An arginine-rich stretch of helix next to a patch of nonpolar side chains poses two chemical problems for a binder: complementing a cluster of positive charge and covering a hydrophobic surface beside it. The site examined here, on an HTH iclR-type domain-containing protein from Hyphomicrobiales, presented both to a helical minibinder of 67 residues.

Target sequence: MDERVAADDFEAALERVSREHYILFHHHLTEFMASHLTDCCTVFDGDLHEMLVFTIIAQRYLRDQLAQQEGETPVEERRAVSATRIAAQTGMPRETVRRKLAALQARGWVEKTGRADWRISLAGGSAAARLDLEDFLRRETRRVLRFGRALKPIV

Starting binder sequence: PTEEELIRLILTAIDEDDDDAEVDHFEAYQEVTGLNVGDTHYALFKIVWLYNQGRSPDEIVRIVEAR

All structures and changes in binding were computed, and none was checked by experiment. Each variant was built from and compared with the reference, meaning the best design so far, initially the starting binder. All mutations were in the binder.

## Variant 1: E22Q+H41F+W49L

Binder E22 formed a salt bridge with target R149, H41 lay against target E140 and V144, and W49 covered the nonpolar patch around target F10 and L14. With all three replaced, predicted binding was much weaker. No reliable complex emerged, so lost charge, altered ring chemistry and reduced nonpolar coverage could not be separated as causes.

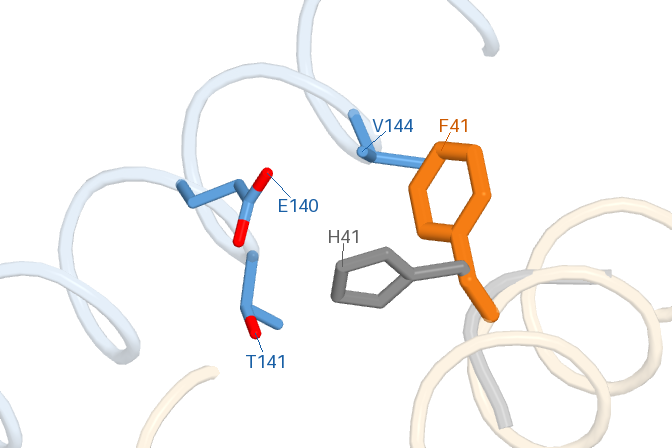
H41F near target E140, T141 and V144, with the variant overlaid on the reference pose (old side chain gray, new one orange, target residues blue). In every panel, a dashed line is a polar contact in that particular model; only those that persist from model to model count as bonds in the text.

## Variant 2: D24E+H41Y

This pair lengthened D24, which bridged to target R138, and enlarged the H41 ring beside target E140 and V144. The variant was predicted to bind far more weakly, and its placement was uncertain. Because glutamate preserved the charge, the bulkier tyrosine was the likelier cause, although it was not tested alone.

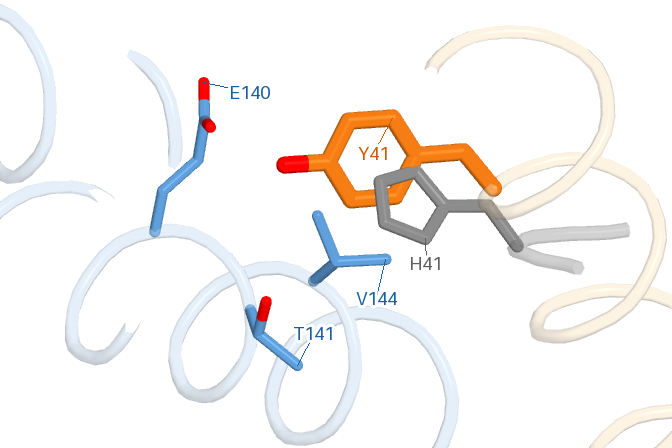
H41Y beside target E140, T141 and V144.

## Variant 3: D19A+D39Q

Two acids were neutralized: D19 in helix 2, paired with target R146 and R149, and D39 in helix 3, which had no consistent partner. Predicted binding was stronger, and the variant became the reference. A19 only grazed target R142, but Q39 hydrogen-bonded to target Q69, as did the binder's I14 backbone to target R149. These bonds may have offset the lost salt bridges.

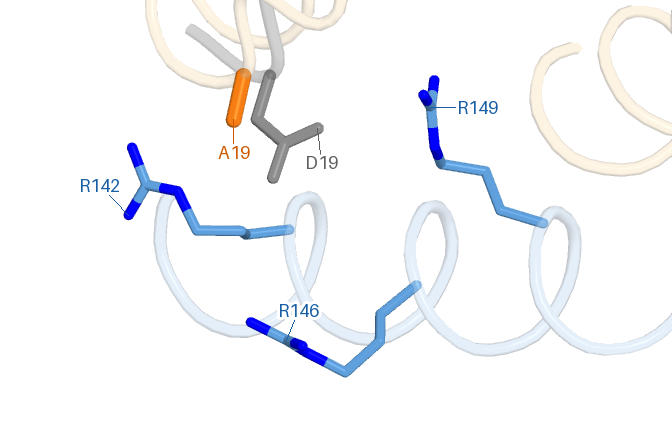
D19A with target R142, R146 and R149.

## Variant 4: H41Y+K46E

In helix 3, tyrosine again replaced H41 next to target E140 and V144, while K46, resting on target F10, had its charge reversed. Much weaker binding was predicted, with no dependable binding geometry. Every aromatic substitution of H41 so far had accompanied a large loss, suggesting that its site suited a small, polar ring.

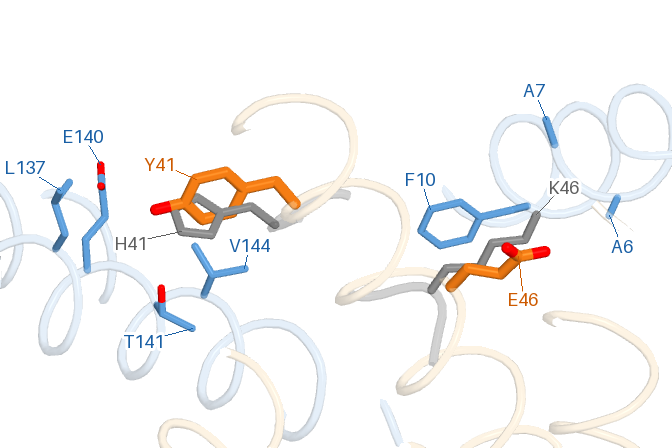
H41Y+K46E with target residues including F10, E140, T141 and V144.

## Variant 5: E22V+F45L

Binder E22 touched target L145 and paired with target R149, while F45 sat among target F10, L14, F147, G148 and L151. The variant was predicted to bind more tightly, and both mutations were carried forward. V22 retained target L145, and L45 retained target F10 and F147. The reduced contacts did not explain the gain, though valine may have suited the neighboring leucine better than a charged group did.

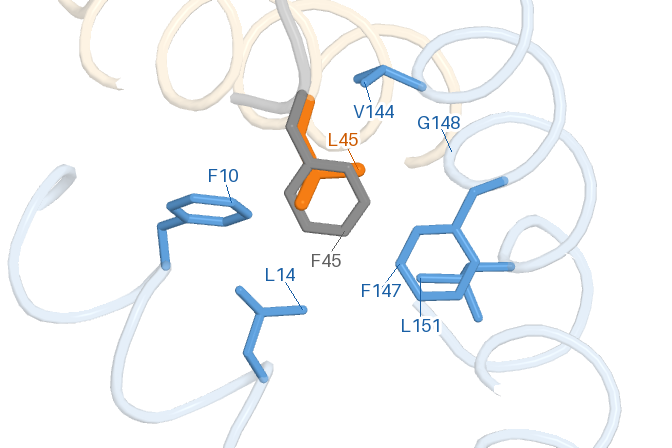
F45L among target F10, L14, V144, F147, G148 and L151.

## Variant 6: I14N+V23F+F26W

I14, whose backbone bonded to target R149, became polar, and two helix 2 residues grew: V23, against target R138, T141 and R142, and F26, against target T141. Predicted binding was far weaker, and the binder could not be placed reliably. Larger rings may have crowded the target helix, or asparagine may have destabilized binder helix 1.

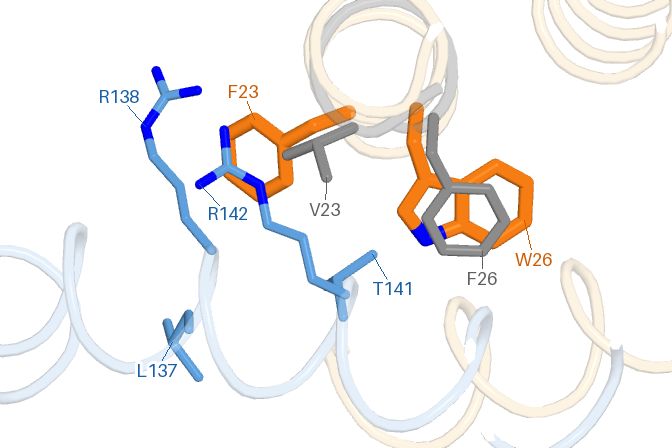
V23F+F26W against target L137, R138, T141 and R142.

## Variant 7: D17E+R62Q

Loop residue D17 formed a salt bridge with target R149, whereas R62 in helix 4 only brushed target E3. Their replacement left predicted binding essentially unchanged, and the reference was kept. E17 made marginal contact with target R149, and Q62 had no steady partner. Retaining a nearby negative charge may have been enough without a close ion pair.

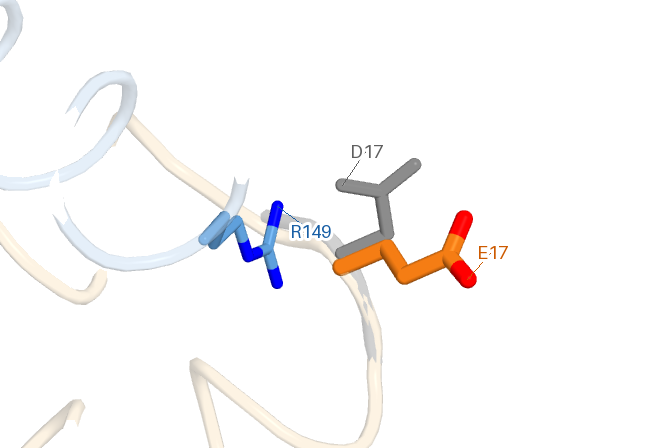
D17E next to target R149.

## Variant 8: Q39V+L44M+Q53V

Along helix 3, Q39 lightly touched target L66 and Q69 in the current reference, L44 met target V144, and Q53 met target V155. This variant was predicted to bind much more weakly. V39 lay against target L66, M44 against target V144 and L145, and V53 against target V155, while binder Y42 lost its packing with target E11. These modest shifts did not account for so large a loss.

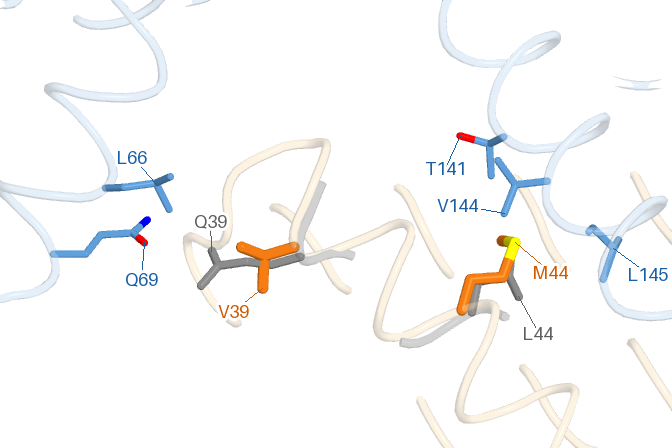
Q39V+L44M with target L66, Q69, T141, V144 and L145.

## Variant 9: D17L+D24S+L35F

Binder D17 and D24 paired with target R149 and R138, respectively, and loop residue L35 skimmed target Q69. Predicted binding was much weaker after their substitution, and no trustworthy arrangement was found. Removing two acids that faced arginines was a plausible cause, although the added phenylalanine could also have contributed.

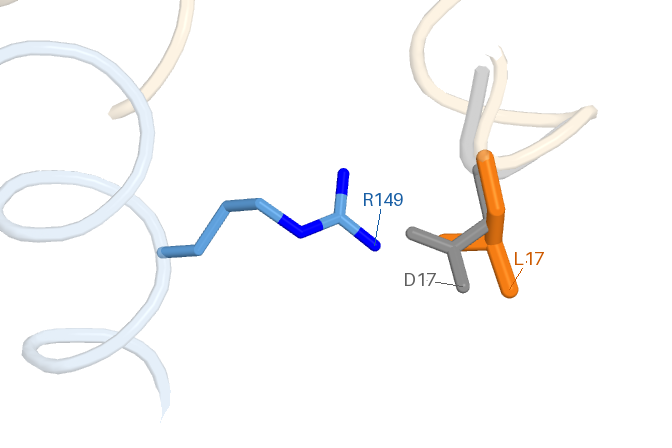
D17L near target R149, with the variant overlaid on the reference pose.

## Variant 10: K46M+R62Y

Two positive charges were removed, from K46 on target F10 and from R62 at the fringe of target E3. The variant was predicted to bind about as tightly as the reference and was not adopted. M46 contacted target A7 and F10, and Y62 reached target M1. Extra packing near the target's amino terminus apparently offered little net benefit.

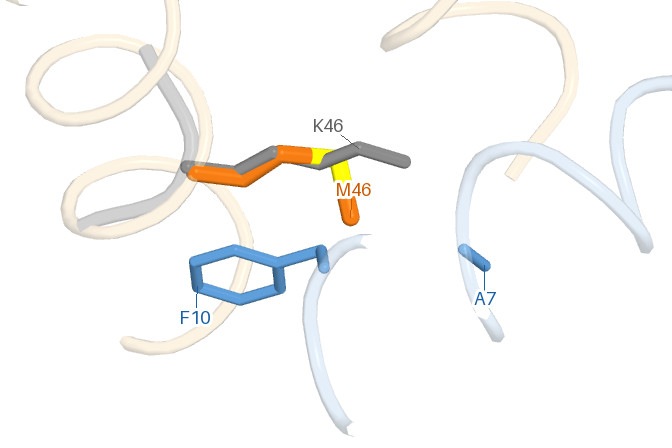
K46M beside target A7 and F10.

## Variant 11: D20W+R55K

Tryptophan replaced D20, the salt-bridge partner of target R142, and lysine replaced R55, a loop residue without lasting target contact. The prediction was for far weaker binding, with the complex poorly defined. Since R55K was conservative, exchanging an interface acid for a bulky ring seemed the more probable cause.

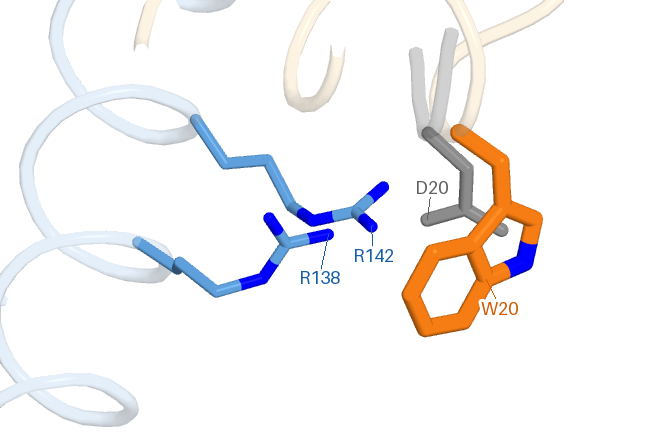
D20W near target R138 and R142, with the variant overlaid on the reference pose.

## Variant 12: A19D+F26V+K46Q

A19, in slight contact with target R142 and L145, reverted to aspartate. F26 had rested on target T141, and K46 on target F10. Together the mutations gave stronger predicted binding, making this the reference. D19 packed against target L145 and bridged to target R149, V26 and Q46 kept their predecessors' partners, and binder H41 gained a hydrogen bond to target T141. The restored charge or a closer fit around the smaller valine may have helped, but neither was isolated.

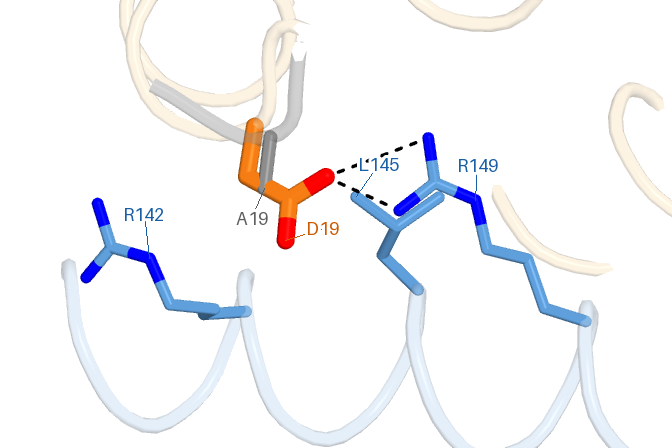
A19D with target R142, L145 and R149.

## Variant 13: D20W+W49F+N52M

Binder D20 paired with target R142, W49 spanned the nonpolar patch, and N52 hydrogen-bonded to the backbone of target G148. Predicted binding was weaker. W20 lay across target R138, R139 and R142, F49 no longer reached target L14, V17 or L151, and M52 packed without the hydrogen bond. The new packing probably failed to repay the lost polar interactions.

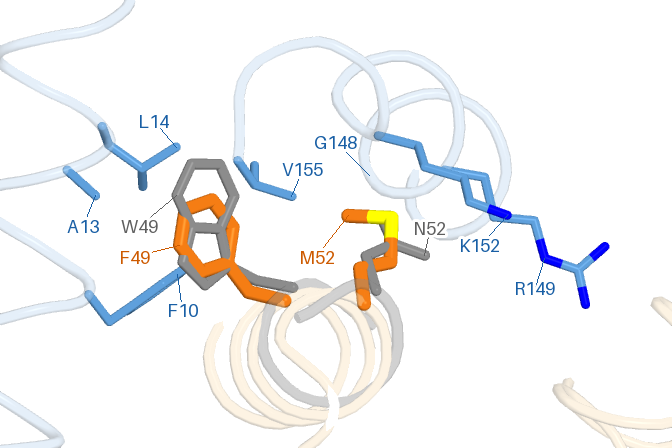
W49F+N52M with target residues including F10, L14, G148, K152 and V155.

## Variant 14: I14D+V48Y

An acid replaced I14, whose backbone bonded to target R149, and tyrosine replaced V48, which sat against target G148 and R149. The variant was predicted to bind far more weakly and had no well-defined position. Glycine lets a neighboring helix approach closely, so tyrosine may not have fitted; a charge in binder helix 1 could also have been disruptive.

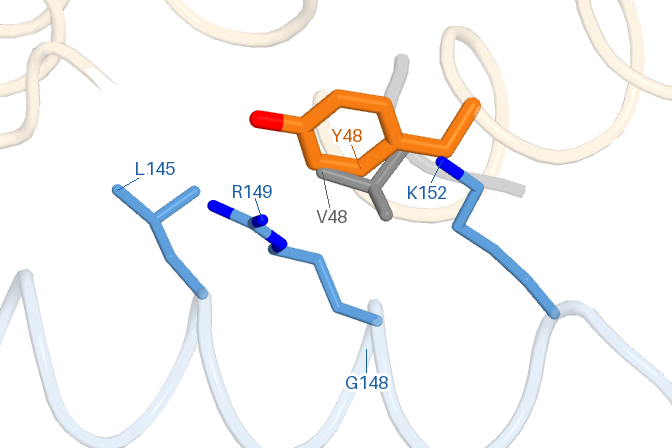
V48Y facing target L145, G148, R149 and K152.

## Variant 15: D17W+L45Y

Aromatic residues replaced D17, paired with target R149, and L45, in contact with target F10 and F147. Weaker binding was predicted. W17 leaned on target R149 without a salt bridge, and Y45 additionally reached target L14, G148 and L151, the last of which binder W49 lost. The missing charge or a hydroxyl in nonpolar surroundings may have outweighed the broader contact.

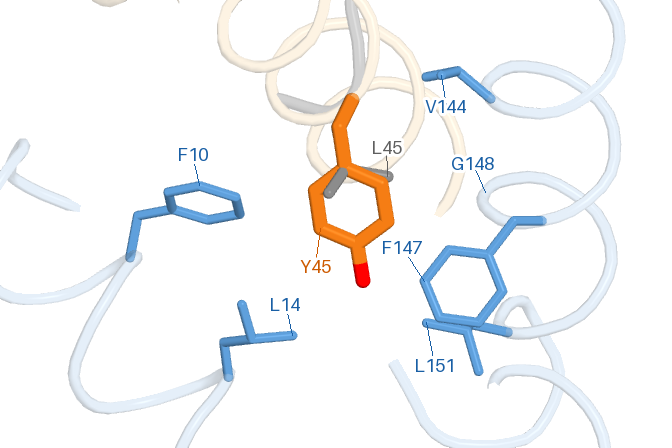
L45Y among target F10, L14, V144, F147, G148 and L151.

## Variant 16: D24M+N52S+R55L

Binder D24 bridged to target R138, N52 bonded to the target G148 backbone, and R55 had no regular partner. Predicted binding was much weaker with this combination. M24 and L55 made no steady target contact, and S52 touched only target K152. The bond from binder H41 to target T141 also disappeared. These polar losses likely mattered more than a new salt bridge from binder R62 to target E3.

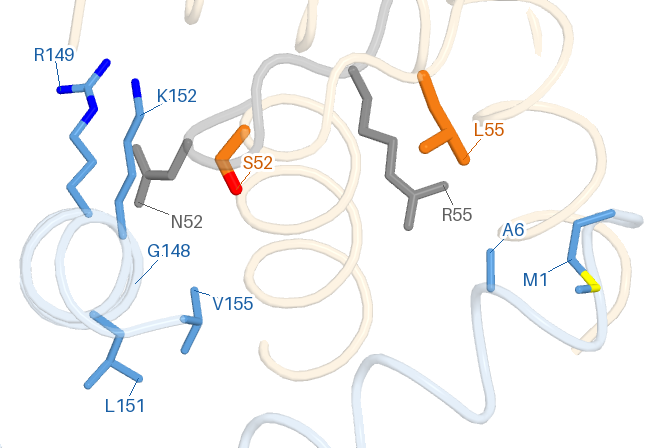
N52S+R55L with target residues including G148, R149, K152 and V155.

## Variant 17: I14L+W49F

I14 engaged target R149 through its backbone, and W49 covered target F10, A13, L14, V17, L151 and V155. Predicted binding stayed about the same, so the reference stood. Binder L14 only grazed target L145 and R149, while F49 kept target F10, A13, L14 and V155. A smaller aromatic ring seemed sufficient, which pointed toward D20W or N52M as the cost in variant 13.

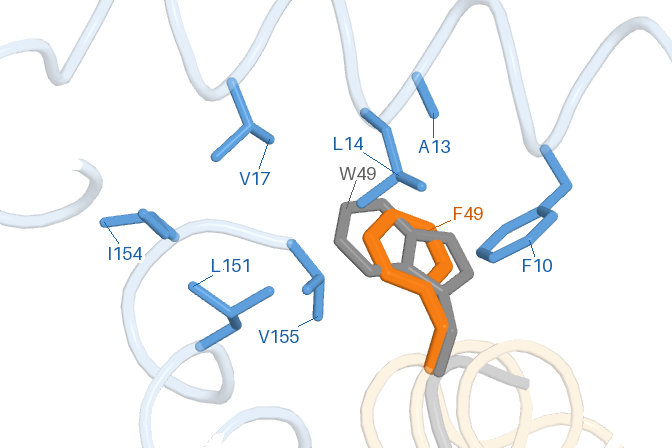
W49F with target residues including F10, A13, L14, V17 and V155.

## Variant 18: I14V+V23L+L45R

Three aliphatic residues changed: I14 by target R149, V23 against target R138, T141 and R142, and L45 against target F10 and F147. The variant was predicted to bind much more weakly, and no credible complex was obtained. Burying an arginine in the nonpolar patch was the most likely penalty, although leucine at position 23 may have added crowding.

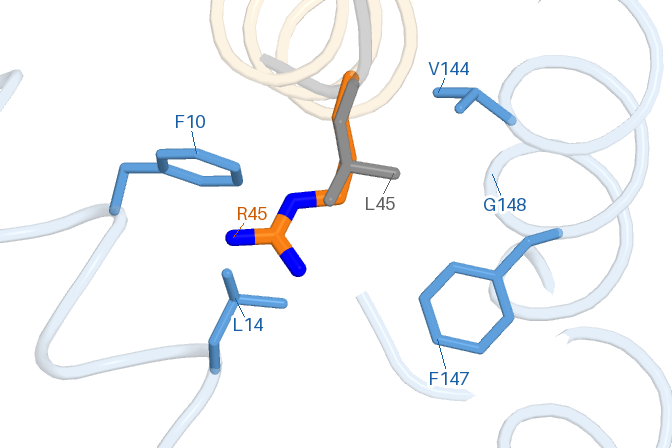
L45R near target F10, L14, V144, F147 and G148, with the variant overlaid on the reference pose.

## Variant 19: V23G+Q46Y

Glycine replaced V23, removing a side chain that met target R138, T141 and R142, and tyrosine replaced Q46 on target F10. Predicted binding was weaker. Y46 contacted target A6 and F10, but G23 scarcely reached target R138, and binder D19 and D20 lost their salt bridges to target R149 and R142. Glycine may have loosened helix 2 and displaced its acids.

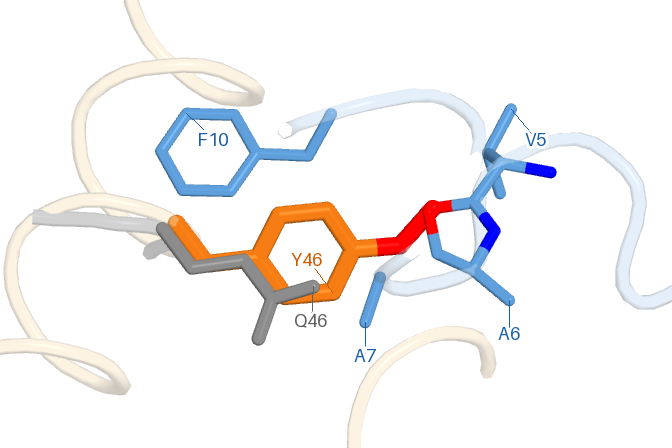
Q46Y beside target V5, A6, A7 and F10.

## Final design and requirements of the site

Variant 12 was the best design overall and was predicted to bind much more tightly than the starting binder. It carried E22V+F26V+D39Q+F45L+K46Q, with position 19 returned to aspartate.

Final binder sequence: PTEEELIRLILTAIDEDDDDAVVDHVEAYQEVTGLNVGQTHYALLQIVWLYNQGRSPDEIVRIVEAR

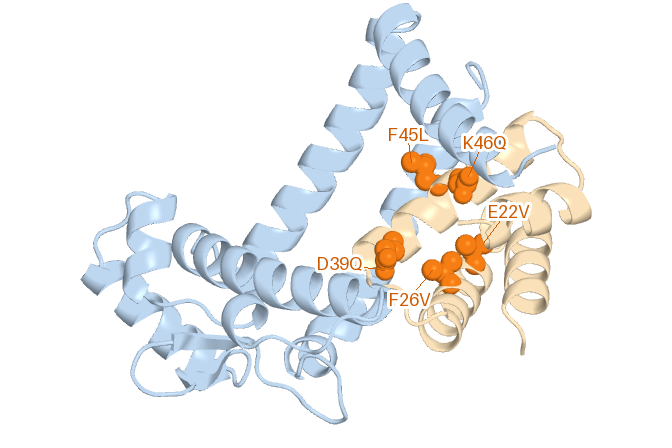
The final complex, with the target in pale blue, the binder in pale orange and side chains that differ from the start as orange spheres.

Because mutations were always combined, preferences at single positions remained inferences. Against the charged stretch, the predictions favored acids at binder positions 17, 20 and 24, facing target R149, R142 and R138, alongside the unvaried binder E27. Position 19 was more permissive, since alanine and aspartate each appeared in an improved variant. Between the acids, compact valines at 22, 23 and 26 suited the surface around target T141 and L145.

On helix 3, the predictions favored histidine at 41 beside target T141, leucine at 45 against target F10 and F147, and valine at 48 opposite target G148. They also favored tryptophan or phenylalanine at 49 over the nonpolar patch, and asparagine at 52 to bond with the target backbone. Binder positions 46 and 62 accepted varied side chains.

The changes to avoid, on this predicted evidence, were larger rings at 41, bulky residues at 23 or 48, glycine at 23, arginine or tyrosine at 45, and neutral replacements for the acids at 17, 20 and 24. Matched charge and compact packing generally accompanied stronger predicted binding, whereas added bulk did not.